The site on this target, an Activator of Hsp90 ATPase homologue 1/2-like C-terminal domain-containing protein, posed a mixed chemical problem. A cluster of aromatic side chains offered greasy surface, but the surrounding loops and helix were rich in acidic and other polar groups. A binder had to cover the former without leaving the latter buried and short of hydrogen-bond partners.

Target sequence: MENTQNPPAEIDTDAFVVRRTIRIAAPREKVWRTVTEPELVSQWFGRITLEGTGAGAVGTIGWPGERRVPIRVETFVPTTEVSYRWCNEEGPLSETVDDERATVFTFTLEDAPGGTQLTVVETGFGGTSDPQQMMADHRGGWDAELDKLVALLERGA

Starting nanobody (VHH) sequence: QVQLVESGGGLVQAGGSLRLSCAVSGRSVDGLAMGWFRQAPGKEREFVATIRGSGGTTLYADSVKGRFTISRDTAKNMVFLQMNSLKIEDTALYYCAVRAGLFGRGWYGPEQFGYWGQGTQVTVSS

A model of the two together, with the target as the first chain:
Amino acid sequence: MENTQNPPAEIDTDAFVVRRTIRIAAPREKVWRTVTEPELVSQWFGRITLEGTGAGAVGTIGWPGERRVPIRVETFVPTTEVSYRWCNEEGPLSETVDDERATVFTFTLEDAPGGTQLTVVETGFGGTSDPQQMMADHRGGWDAELDKLVALLERGA
Amino acid sequence: QVQLVESGGGLVQAGGSLRLSCAVSGRSVDGLAMGWFRQAPGKEREFVATIRGSGGTTLYADSVKGRFTISRDTAKNMVFLQMNSLKIEDTALYYCAVRAGLFGRGWYGPEQFGYWGQGTQVTVSS
Repeated sequence: MENTQNPPAEIDTDAFVVRRTIRIAAPREKVWRTVTEPELVSQWFGRITLEGTGAGAVGTIGWPGERRVPIRVETFVPTTEVSYRWCNEEGPLSETVDDERATVFTFTLEDAPGGTQLTVVETGFGGTSDPQQMMADHRGGWDAELDKLVALLERGA
Repeated sequence: QVQLVESGGGLVQAGGSLRLSCAVSGRSVDGLAMGWFRQAPGKEREFVATIRGSGGTTLYADSVKGRFTISRDTAKNMVFLQMNSLKIEDTALYYCAVRAGLFGRGWYGPEQFGYWGQGTQVTVSS
């Protein structure tokens, strides 16, 4: 009997990467909107606000009661790939993304039987103040947040 | 709804010990950044201790290092603060806090914690 539960995120310590691949029983276009449109992203992830659309859009993201961090859309290939650059350092943050201390996470979408395959890859931890700890934290973050994304999208299915 | 309820505060003589507890509902404490903060009358809320990650990595304020120990019990969904060798200056309202977000550092800044309990009073007398 096969287990269809999504696997956890993994750390590649040599490359300073956190990666997770999941299956979502939802159409690719619906998954795309839910990871790119600020109001929909805010339903499962942090509350995000952006000025502009597509690559180069800038804004902030945060969770309830917590400070907001700067974020920028880095790449934007409709229905296929979106990436966000953000800075999560402790202490004072600049109003815009500090590229030297930032990481980038990329969602890549592919059609799959019965739905969509989504892969997140986050890179750039090597430039952060504590790469190993931040990768460990973000592994847990992607586990929890992507499970919420799946629950959100499959609840309506 | 995430709710935090502290307990275990009270009056204790200098040199004594107390153990504070924080019961968390609505979210698993496994892997979360959680902490204790305190506020004395007329002072700003200050960092005491944080525990985070599934491995339970900790950070302490210099003023309590060596005397206080933060820990958690994921099966009971609780976090604790063991306070030994208490001093008069440890007198404060002690708050449990949990991060709402799972990304970033979230170690010592109260602005990085989204959920808070009501606090439990610790009073250390001479």

Numbering runs sequentially along each chain rather than following an antibody scheme. All structures and changes in binding described here were computed, and none was checked by measurement. Each variant was compared with the parent sequence, meaning the best design up to that point.

## Variant 1: positions 32, 101 and 104

The binder received Leu32→Tyr in CDR1, plus Gly101→Tyr and Gly104→Ser in CDR3. Leu32 had no steady target contact, while the backbones of Gly101 and Gly104 hydrogen-bonded to target Glu66 and His138, respectively. The result was a large predicted loss, with no reliable binding pose. New side chains may have crowded those close backbone contacts, though the mutations could not be judged separately.

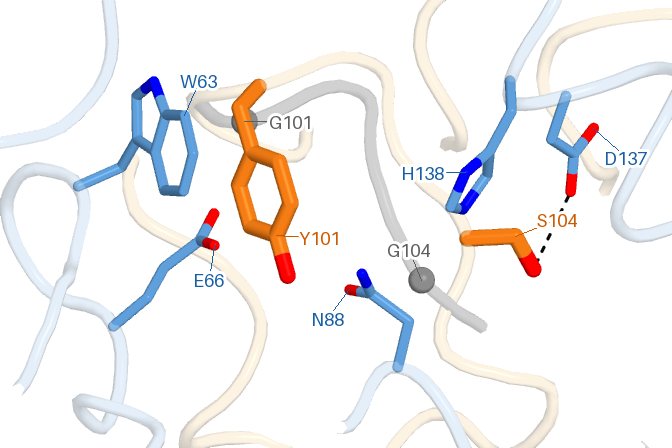
Gly104→Ser and Gly101→Tyr near target Glu66 and His138, with old side chains gray, new ones orange and target residues blue. The close-ups each come from a single predicted structure, whose polar contacts are dashed; the discussion ignores those that don't recur across predictions.

## Variant 2: positions 54, 106 and 109

Ser54→Ala changed a CDR2 residue with no consistent target contact, while Gly106→Thr and Gly109→Asn changed CDR3 residues whose backbones bonded to target Glu90. Predicted binding was sharply reduced, and no dependable complex emerged. The loop's fit around Glu90 may have suffered, but no single cause was isolated.

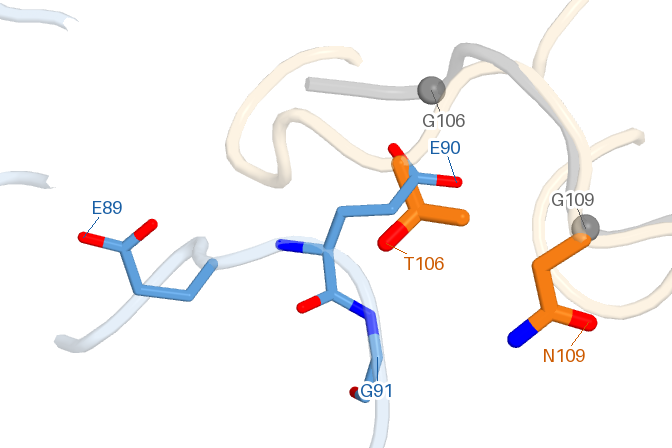
Gly106→Thr and Gly109→Asn overlaid on the parent pose near target Glu89 and Glu90.

## Variant 3: position 101

Gly101→Tyr was tested alone, at the glycine whose backbone bonded to target Glu66. It was predicted to weaken binding greatly, leaving no trustworthy pose. This mutation was therefore enough to cause a loss like that of variant 1, probably because the loop lay too close to the target to admit a ring.

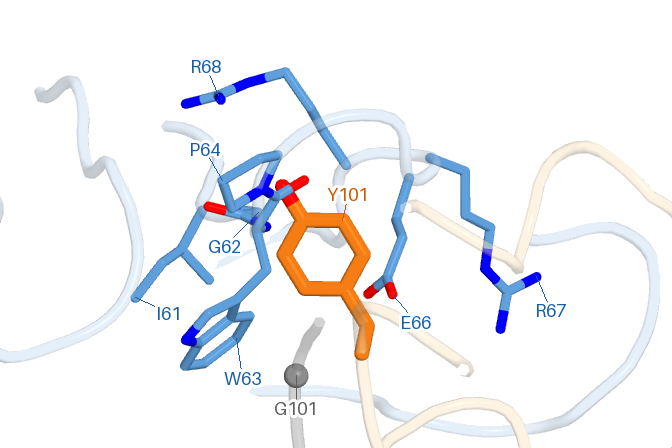
Gly101→Tyr overlaid on the parent pose beside target Trp63, Pro64 and Glu66.

## Variant 4: position 104

Gly104→Ala added just a methyl group where the binder backbone bonded to target His138. Even this was expected to hurt badly, and the binder could not be placed reliably. Either space was very tight or the loop needed backbone angles that glycine adopts most easily.

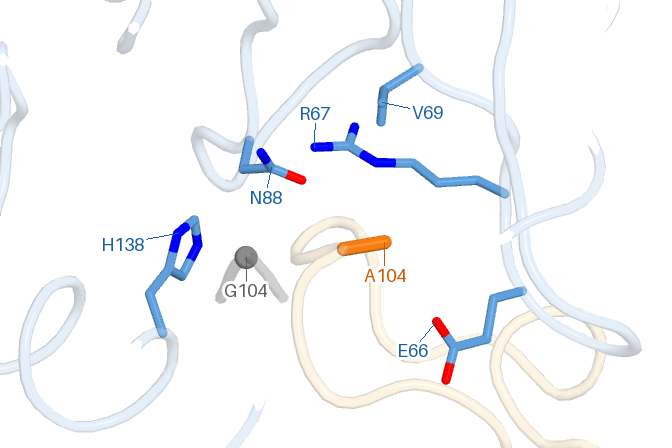
Gly104→Ala near target Asn88 and His138.

## Variant 5: positions 52 and 102

Arg52→Tyr removed a CDR2 salt bridge to target Asp137, and Leu102→Ile reshaped a CDR3 side chain resting on target Gly141. The pair was expected to reduce affinity substantially, and the pose became uncertain. Tyrosine could not supply the positive charge, and isoleucine's branch near the backbone may have fitted poorly against the helix.

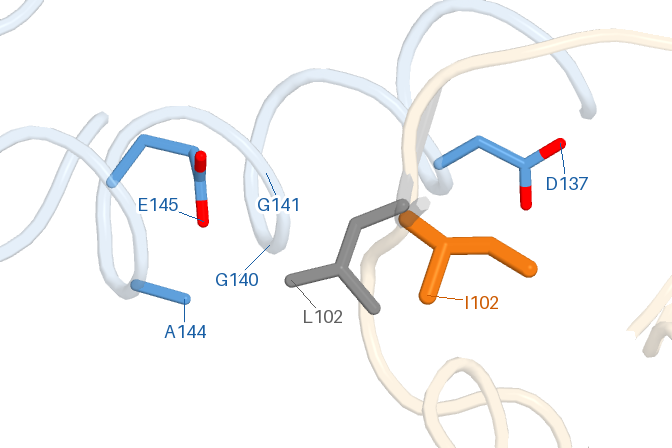
Leu102→Ile near target Asp137, Gly141 and Glu145.

## Variant 6: positions 52, 99 and 115

Arg52→Leu and Arg99→Ile replaced the binder's salt-bridge partners for target Asp137 and Glu66, while Tyr115→Lys altered a residue grazing target Pro64. A large predicted loss followed, without a convincing pose. Losing both ion pairs at an acidic site was a plausible cause, although the lysine may have contributed.

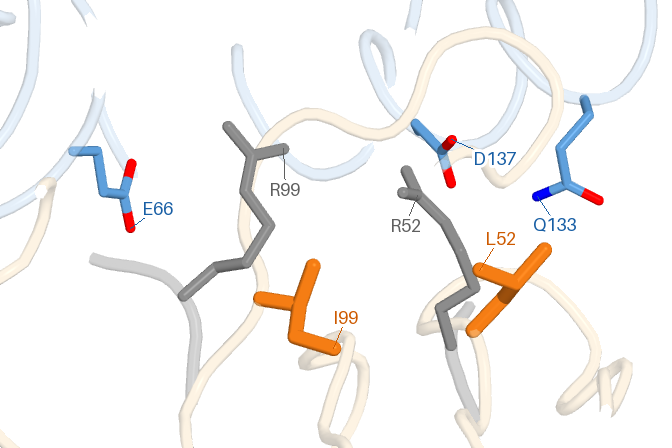
Arg52→Leu and Arg99→Ile overlaid on the parent pose near target Asp137 and Glu66.

## Variant 7: positions 105, 106 and 113

This variant combined Arg105→Glu, Gly106→Lys and Phe113→His in CDR3. Arg105 had hydrogen-bonded to target Ser129, paired backbones with Asn88 and lain against Glu90 and Met134. Gly106 had bonded to Glu90, and Phe113 had brushed target Gly65 and Glu66. Predicted binding was heavily reduced, with no settled pose. A carboxylate beside Glu90 could have been repelled, but the other two mutations were also suspects.

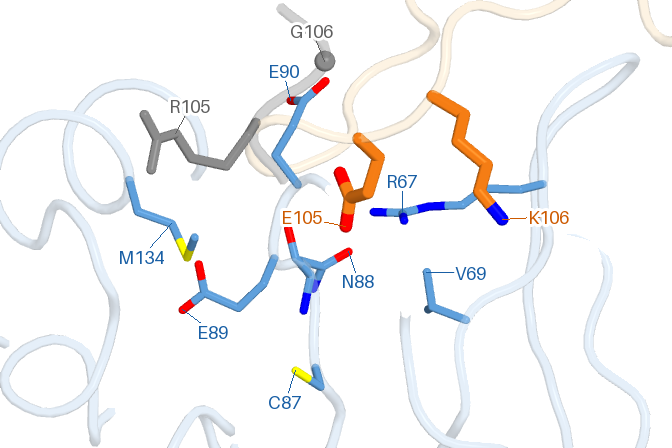
Arg105→Glu and Gly106→Lys overlaid on the parent pose near target Asn88, Glu90 and Met134.

## Variant 8: position 114

Gly114→Leu added bulk late in CDR3, where the backbone hydrogen-bonded to target Glu66. It was predicted to weaken binding severely and gave no credible complex. Leucine probably obstructed the close approach to that target loop or distorted CDR3 itself.

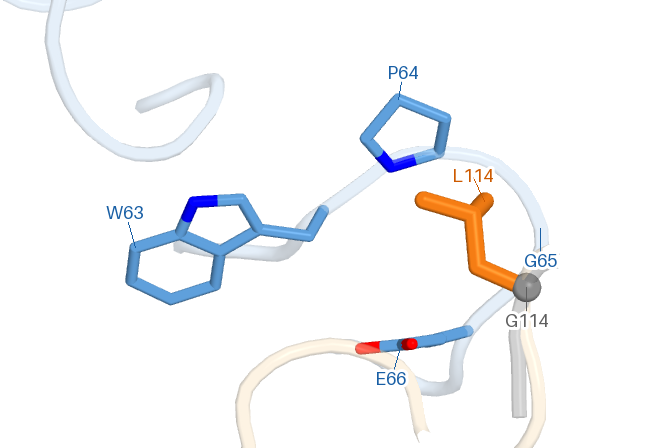
Gly114→Leu overlaid on the parent pose near target Pro64, Gly65 and Glu66.

## Variant 9: positions 99, 107 and 114

Arg99→Gly and Gly114→Ser changed the binder's salt bridge and one of its backbone links to target Glu66. They came with Trp107→Leu, at a residue that lay against target Gln133 and bonded to Glu90 through its backbone. The combination was expected to hurt considerably, and no reliable pose was found. Disturbing two Glu66 partners at once may explain this, though the tryptophan's share remained unknown.

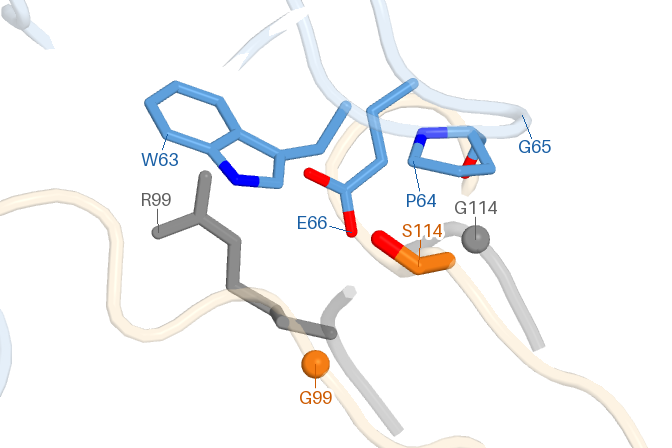
Gly114→Ser and Arg99→Gly overlaid on the parent pose near target Gly65 and Glu66.

## Variant 10: positions 54, 102 and 112

The mutations were Ser54→Gly, Leu102→Ala and Gln112→Ile. Ser54 had lacked a steady contact, Leu102 had rested on target Gly141, and Gln112 had lightly touched target Glu66, Arg67 and Glu90. Predicted binding was improved, and this variant became the parent sequence.

The Gly54 backbone now bonded to target Gln133, while Ala102 only grazed Asp137 and Gly141, and Ile112 brushed Glu66. Binder Arg99 and Ala100 gained packing against Glu66 and Pro64, respectively. However, binder Arg105 lost its Ser129 and Met134 contacts, and binder Arg27 approached the like-charged target Lys148. Smaller residues may have let the loops settle against the helix, but credit belonged to the set as a whole.

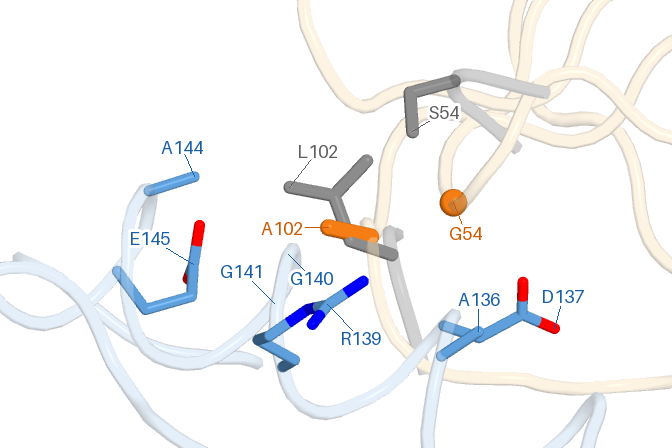
Leu102→Ala and Ser54→Gly near target Ala136, Asp137 and Gly141.

## Variant 11: position 105

Arg105→Pro replaced a residue that, in the new parent, lay against target Trp63 and Val69 and hydrogen-bonded to Asn88. Predicted binding was essentially unchanged, so arginine stayed. Proline nestled against target Asn88, Glu89 and Glu90, suggesting that compact packing could substitute for arginine's contacts and that a positive charge was dispensable here.

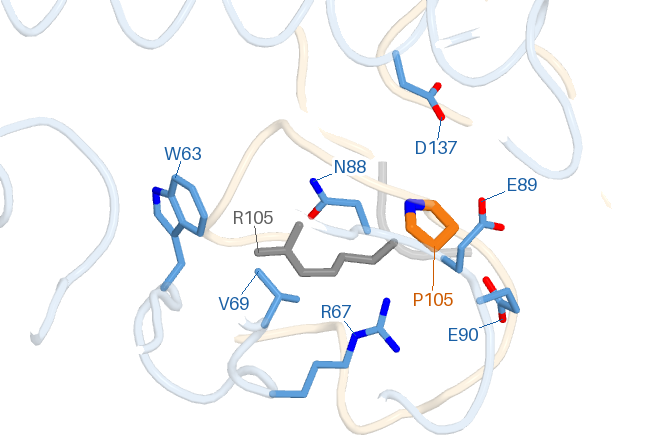
Arg105→Pro near target Trp63, Asn88, Glu89 and Glu90.

## Variant 12: position 109

Gly109→Ile put a branched side chain where the binder backbone had bonded to target Glu90. It was expected to enhance affinity and was carried forward. Ile109 made only slight contact with target Arg67, while binder Arg105 traded its Asn88 hydrogen bond for one to the Arg67 backbone. These contacts did not clearly explain the predicted gain, which might have reflected a stiffer loop.

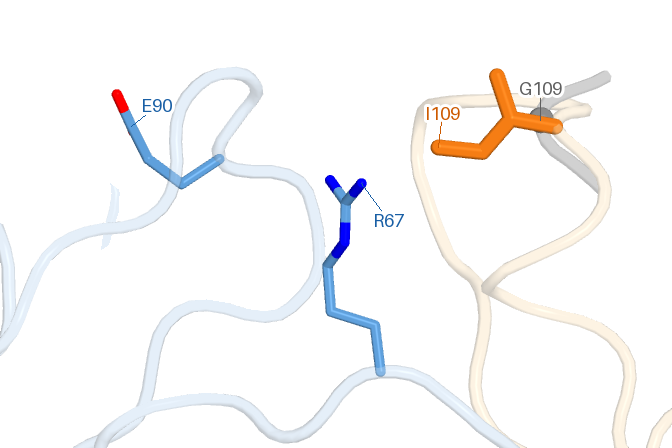
Gly109→Ile near target Arg67 and Glu90.

## Variant 13: positions 55 and 57

Gly55→Ser and Thr57→Tyr were both in CDR2, where Gly55 had no regular contact and Thr57 hydrogen-bonded to target Gln133. Together they were predicted to strengthen binding, and both entered the parent sequence. Ser55 now supplied a hydrogen bond to Gln133, and the Tyr57 ring lay against the same residue. The pair probably helped by giving that glutamine both a polar partner and a packing surface.

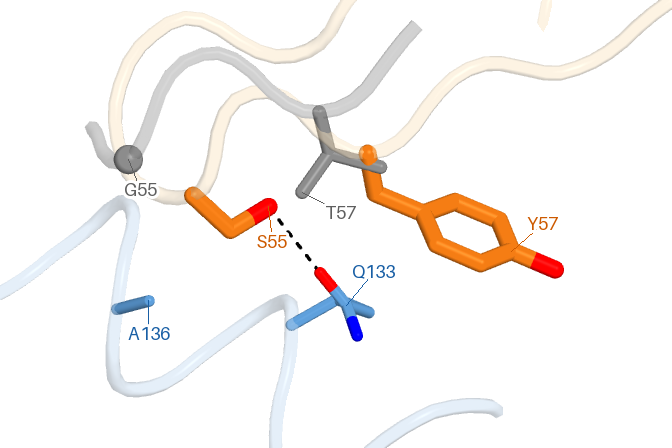
Gly55→Ser and Thr57→Tyr near target Gln133 and Ala136.

## Variant 14: positions 54 and 102

Gly54→Ser restored the original residue at a position whose backbone by then bonded to target Asp137. Ala102→Ile enlarged a side chain skimming Asp137 and Gly141. The outcome was a large predicted loss, with no dependable pose. The starting design had accommodated Ser54, and variant 5 also contained Ile102, so crowding by isoleucine seemed the likelier cause, though it was never tested alone.

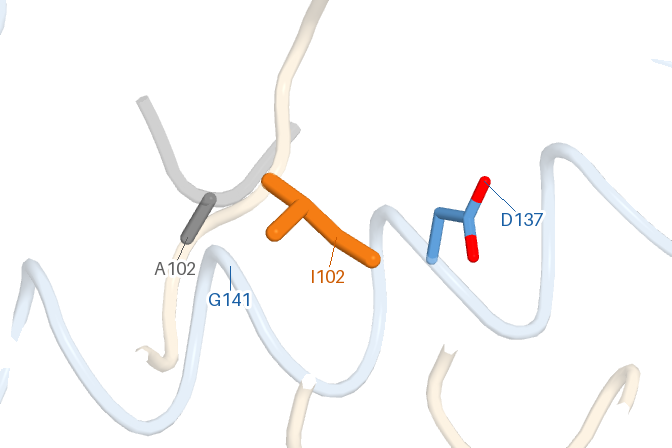
Ala102→Ile near target Asp137 and Gly141.

## Variant 15: positions 53, 101 and 103

Gly53→Tyr and Gly101→Ser changed binder glycines that grazed target Asp137 and bonded to Glu66, respectively. Phe103→Lys replaced the ring seated among target Phe45, Trp63, Trp86, His138, Gly141, Trp142 and Glu145. Predicted binding was drastically reduced, and the pose became unreliable. Putting a charge into a largely aromatic pocket was probably costly, but either glycine mutation could also have hurt.

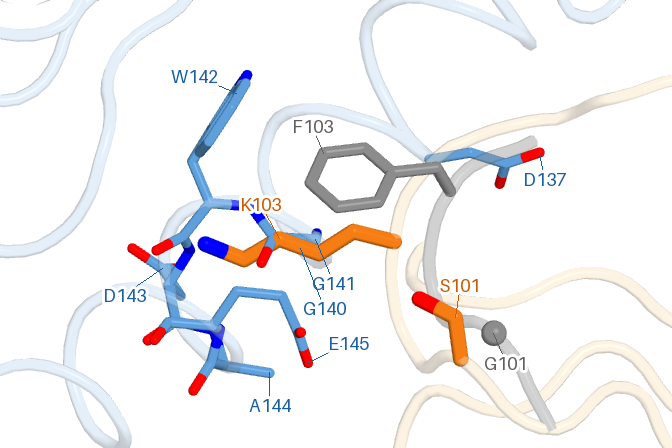
Phe103→Lys and Gly101→Ser overlaid on the parent pose near target Gly141, Trp142 and Glu145.

## Variant 16: positions 104 and 106

Gly104→Ser and Gly106→Leu altered binder residues whose backbones bonded to target His138 and the Asn88 backbone, respectively. They were expected to reduce affinity greatly, and the binder shifted position. Ser104 only brushed target Trp63 and Glu66, and Leu106 found no steady contact. Packing was also lost between binder Arg52 and target Gln133, and between binder Ile109 and target Glu90. As in variant 4, the loop apparently could not hold its place with a side chain at 104, though Leu106 may have shared the blame.

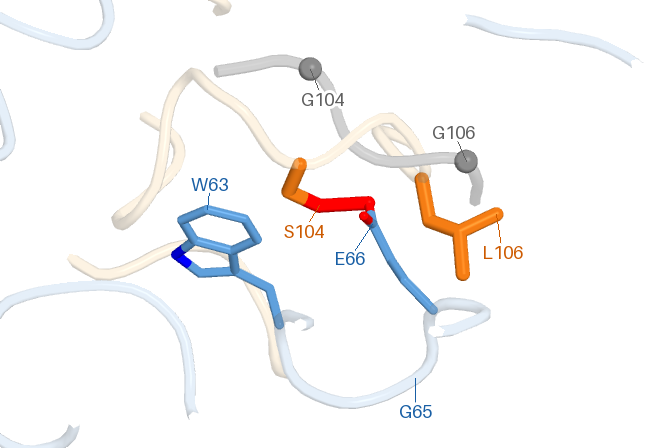
Gly104→Ser and Gly106→Leu near target Trp63, Gly65 and Glu66, with the parent binder overlaid on the new pose.

## Variant 17: position 113

Phe113→Trp enlarged a CDR3 ring that made only glancing contact with target Gly65 and Glu66. It was predicted to weaken binding markedly, with no trustworthy pose. Such light contacts did not account for this, so phenylalanine may have been supporting the loop's own fold.

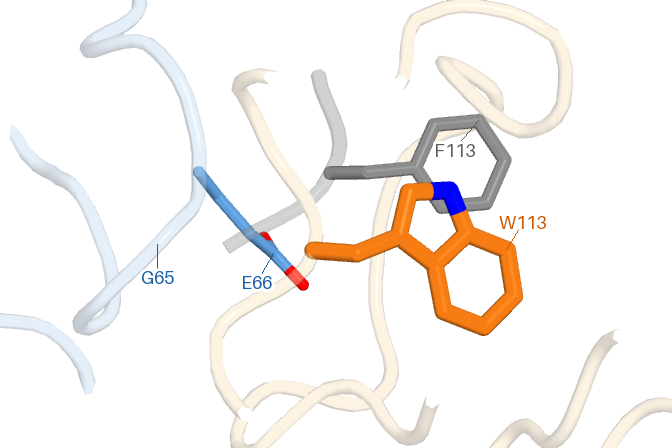
Phe113→Trp near target Gly65 and Glu66.

## Variant 18: position 101

Gly101→Asp introduced a carboxylate where the binder backbone bonded to target Glu66. This was expected to hurt severely, and no convincing complex resulted. Charge repulsion may have contributed, but neutral tyrosine had also brought a large predicted loss, so lack of room was the more general explanation.

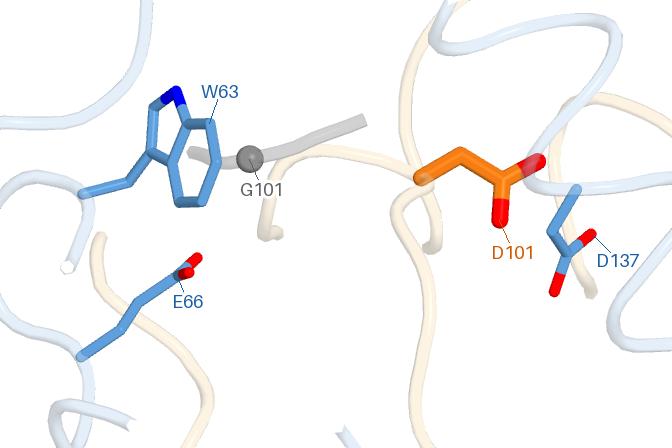
Gly101→Asp overlaid on the parent pose near target Trp63, Glu66 and Asp137.

## The resulting design and what the predictions favored

Variant 13 was the best design overall, carrying Ser54→Gly, Gly55→Ser, Thr57→Tyr, Leu102→Ala, Gly109→Ile and Gln112→Ile. Its interface was modelled with confidence, and its predicted binding was greatly improved over the start.

Final sequence: QVQLVESGGGLVQAGGSLRLSCAVSGRSVDGLAMGWFRQAPGKEREFVATIRGGSGYTLYADSVKGRFTISRDTAKNMVFLQMNSLKIEDTALYYCAVRAGAFGRGWYIPEIFGYWGQGTQVTVSS

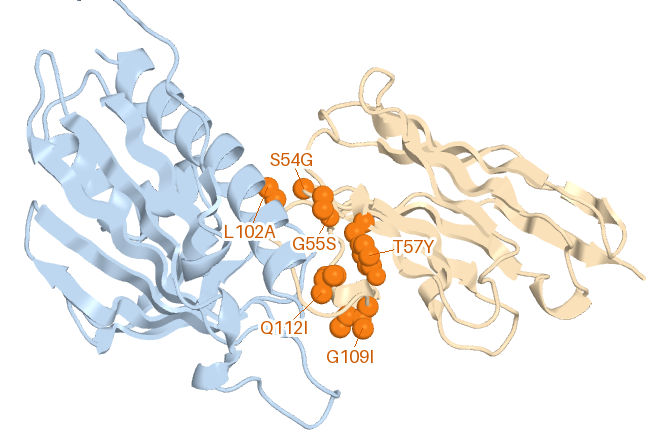
The final complex, with the target pale blue, the binder pale orange and side chains that differ from the start shown as orange spheres.

The predictions favored a binder with Phe103 in the target's aromatic pocket, and with Arg52 and Arg99 paired to target Asp137 and Glu66. These roles were inferred from contacts, since none of the three was mutated alone. Single mutations supported keeping binder Gly101, Gly104 and Gly114, whose backbones bonded to Glu66 or His138, along with Phe113. Gly106 paired with the target Asn88 backbone and also looked worth keeping, on weaker evidence.

Around that core, the predictions favored small residues at binder positions 54 and 102, and a serine and tyrosine at 55 and 57 to engage target Gln133. Ile109 and Ile112 ended up packed against target Glu90, and position 105 accepted arginine or proline. The changes to avoid were added side chains at 101, 104 or 114, a larger ring at 113 and, less certainly, isoleucine at 102, a charge in the aromatic pocket or loss of the salt bridges to Asp137 and Glu66.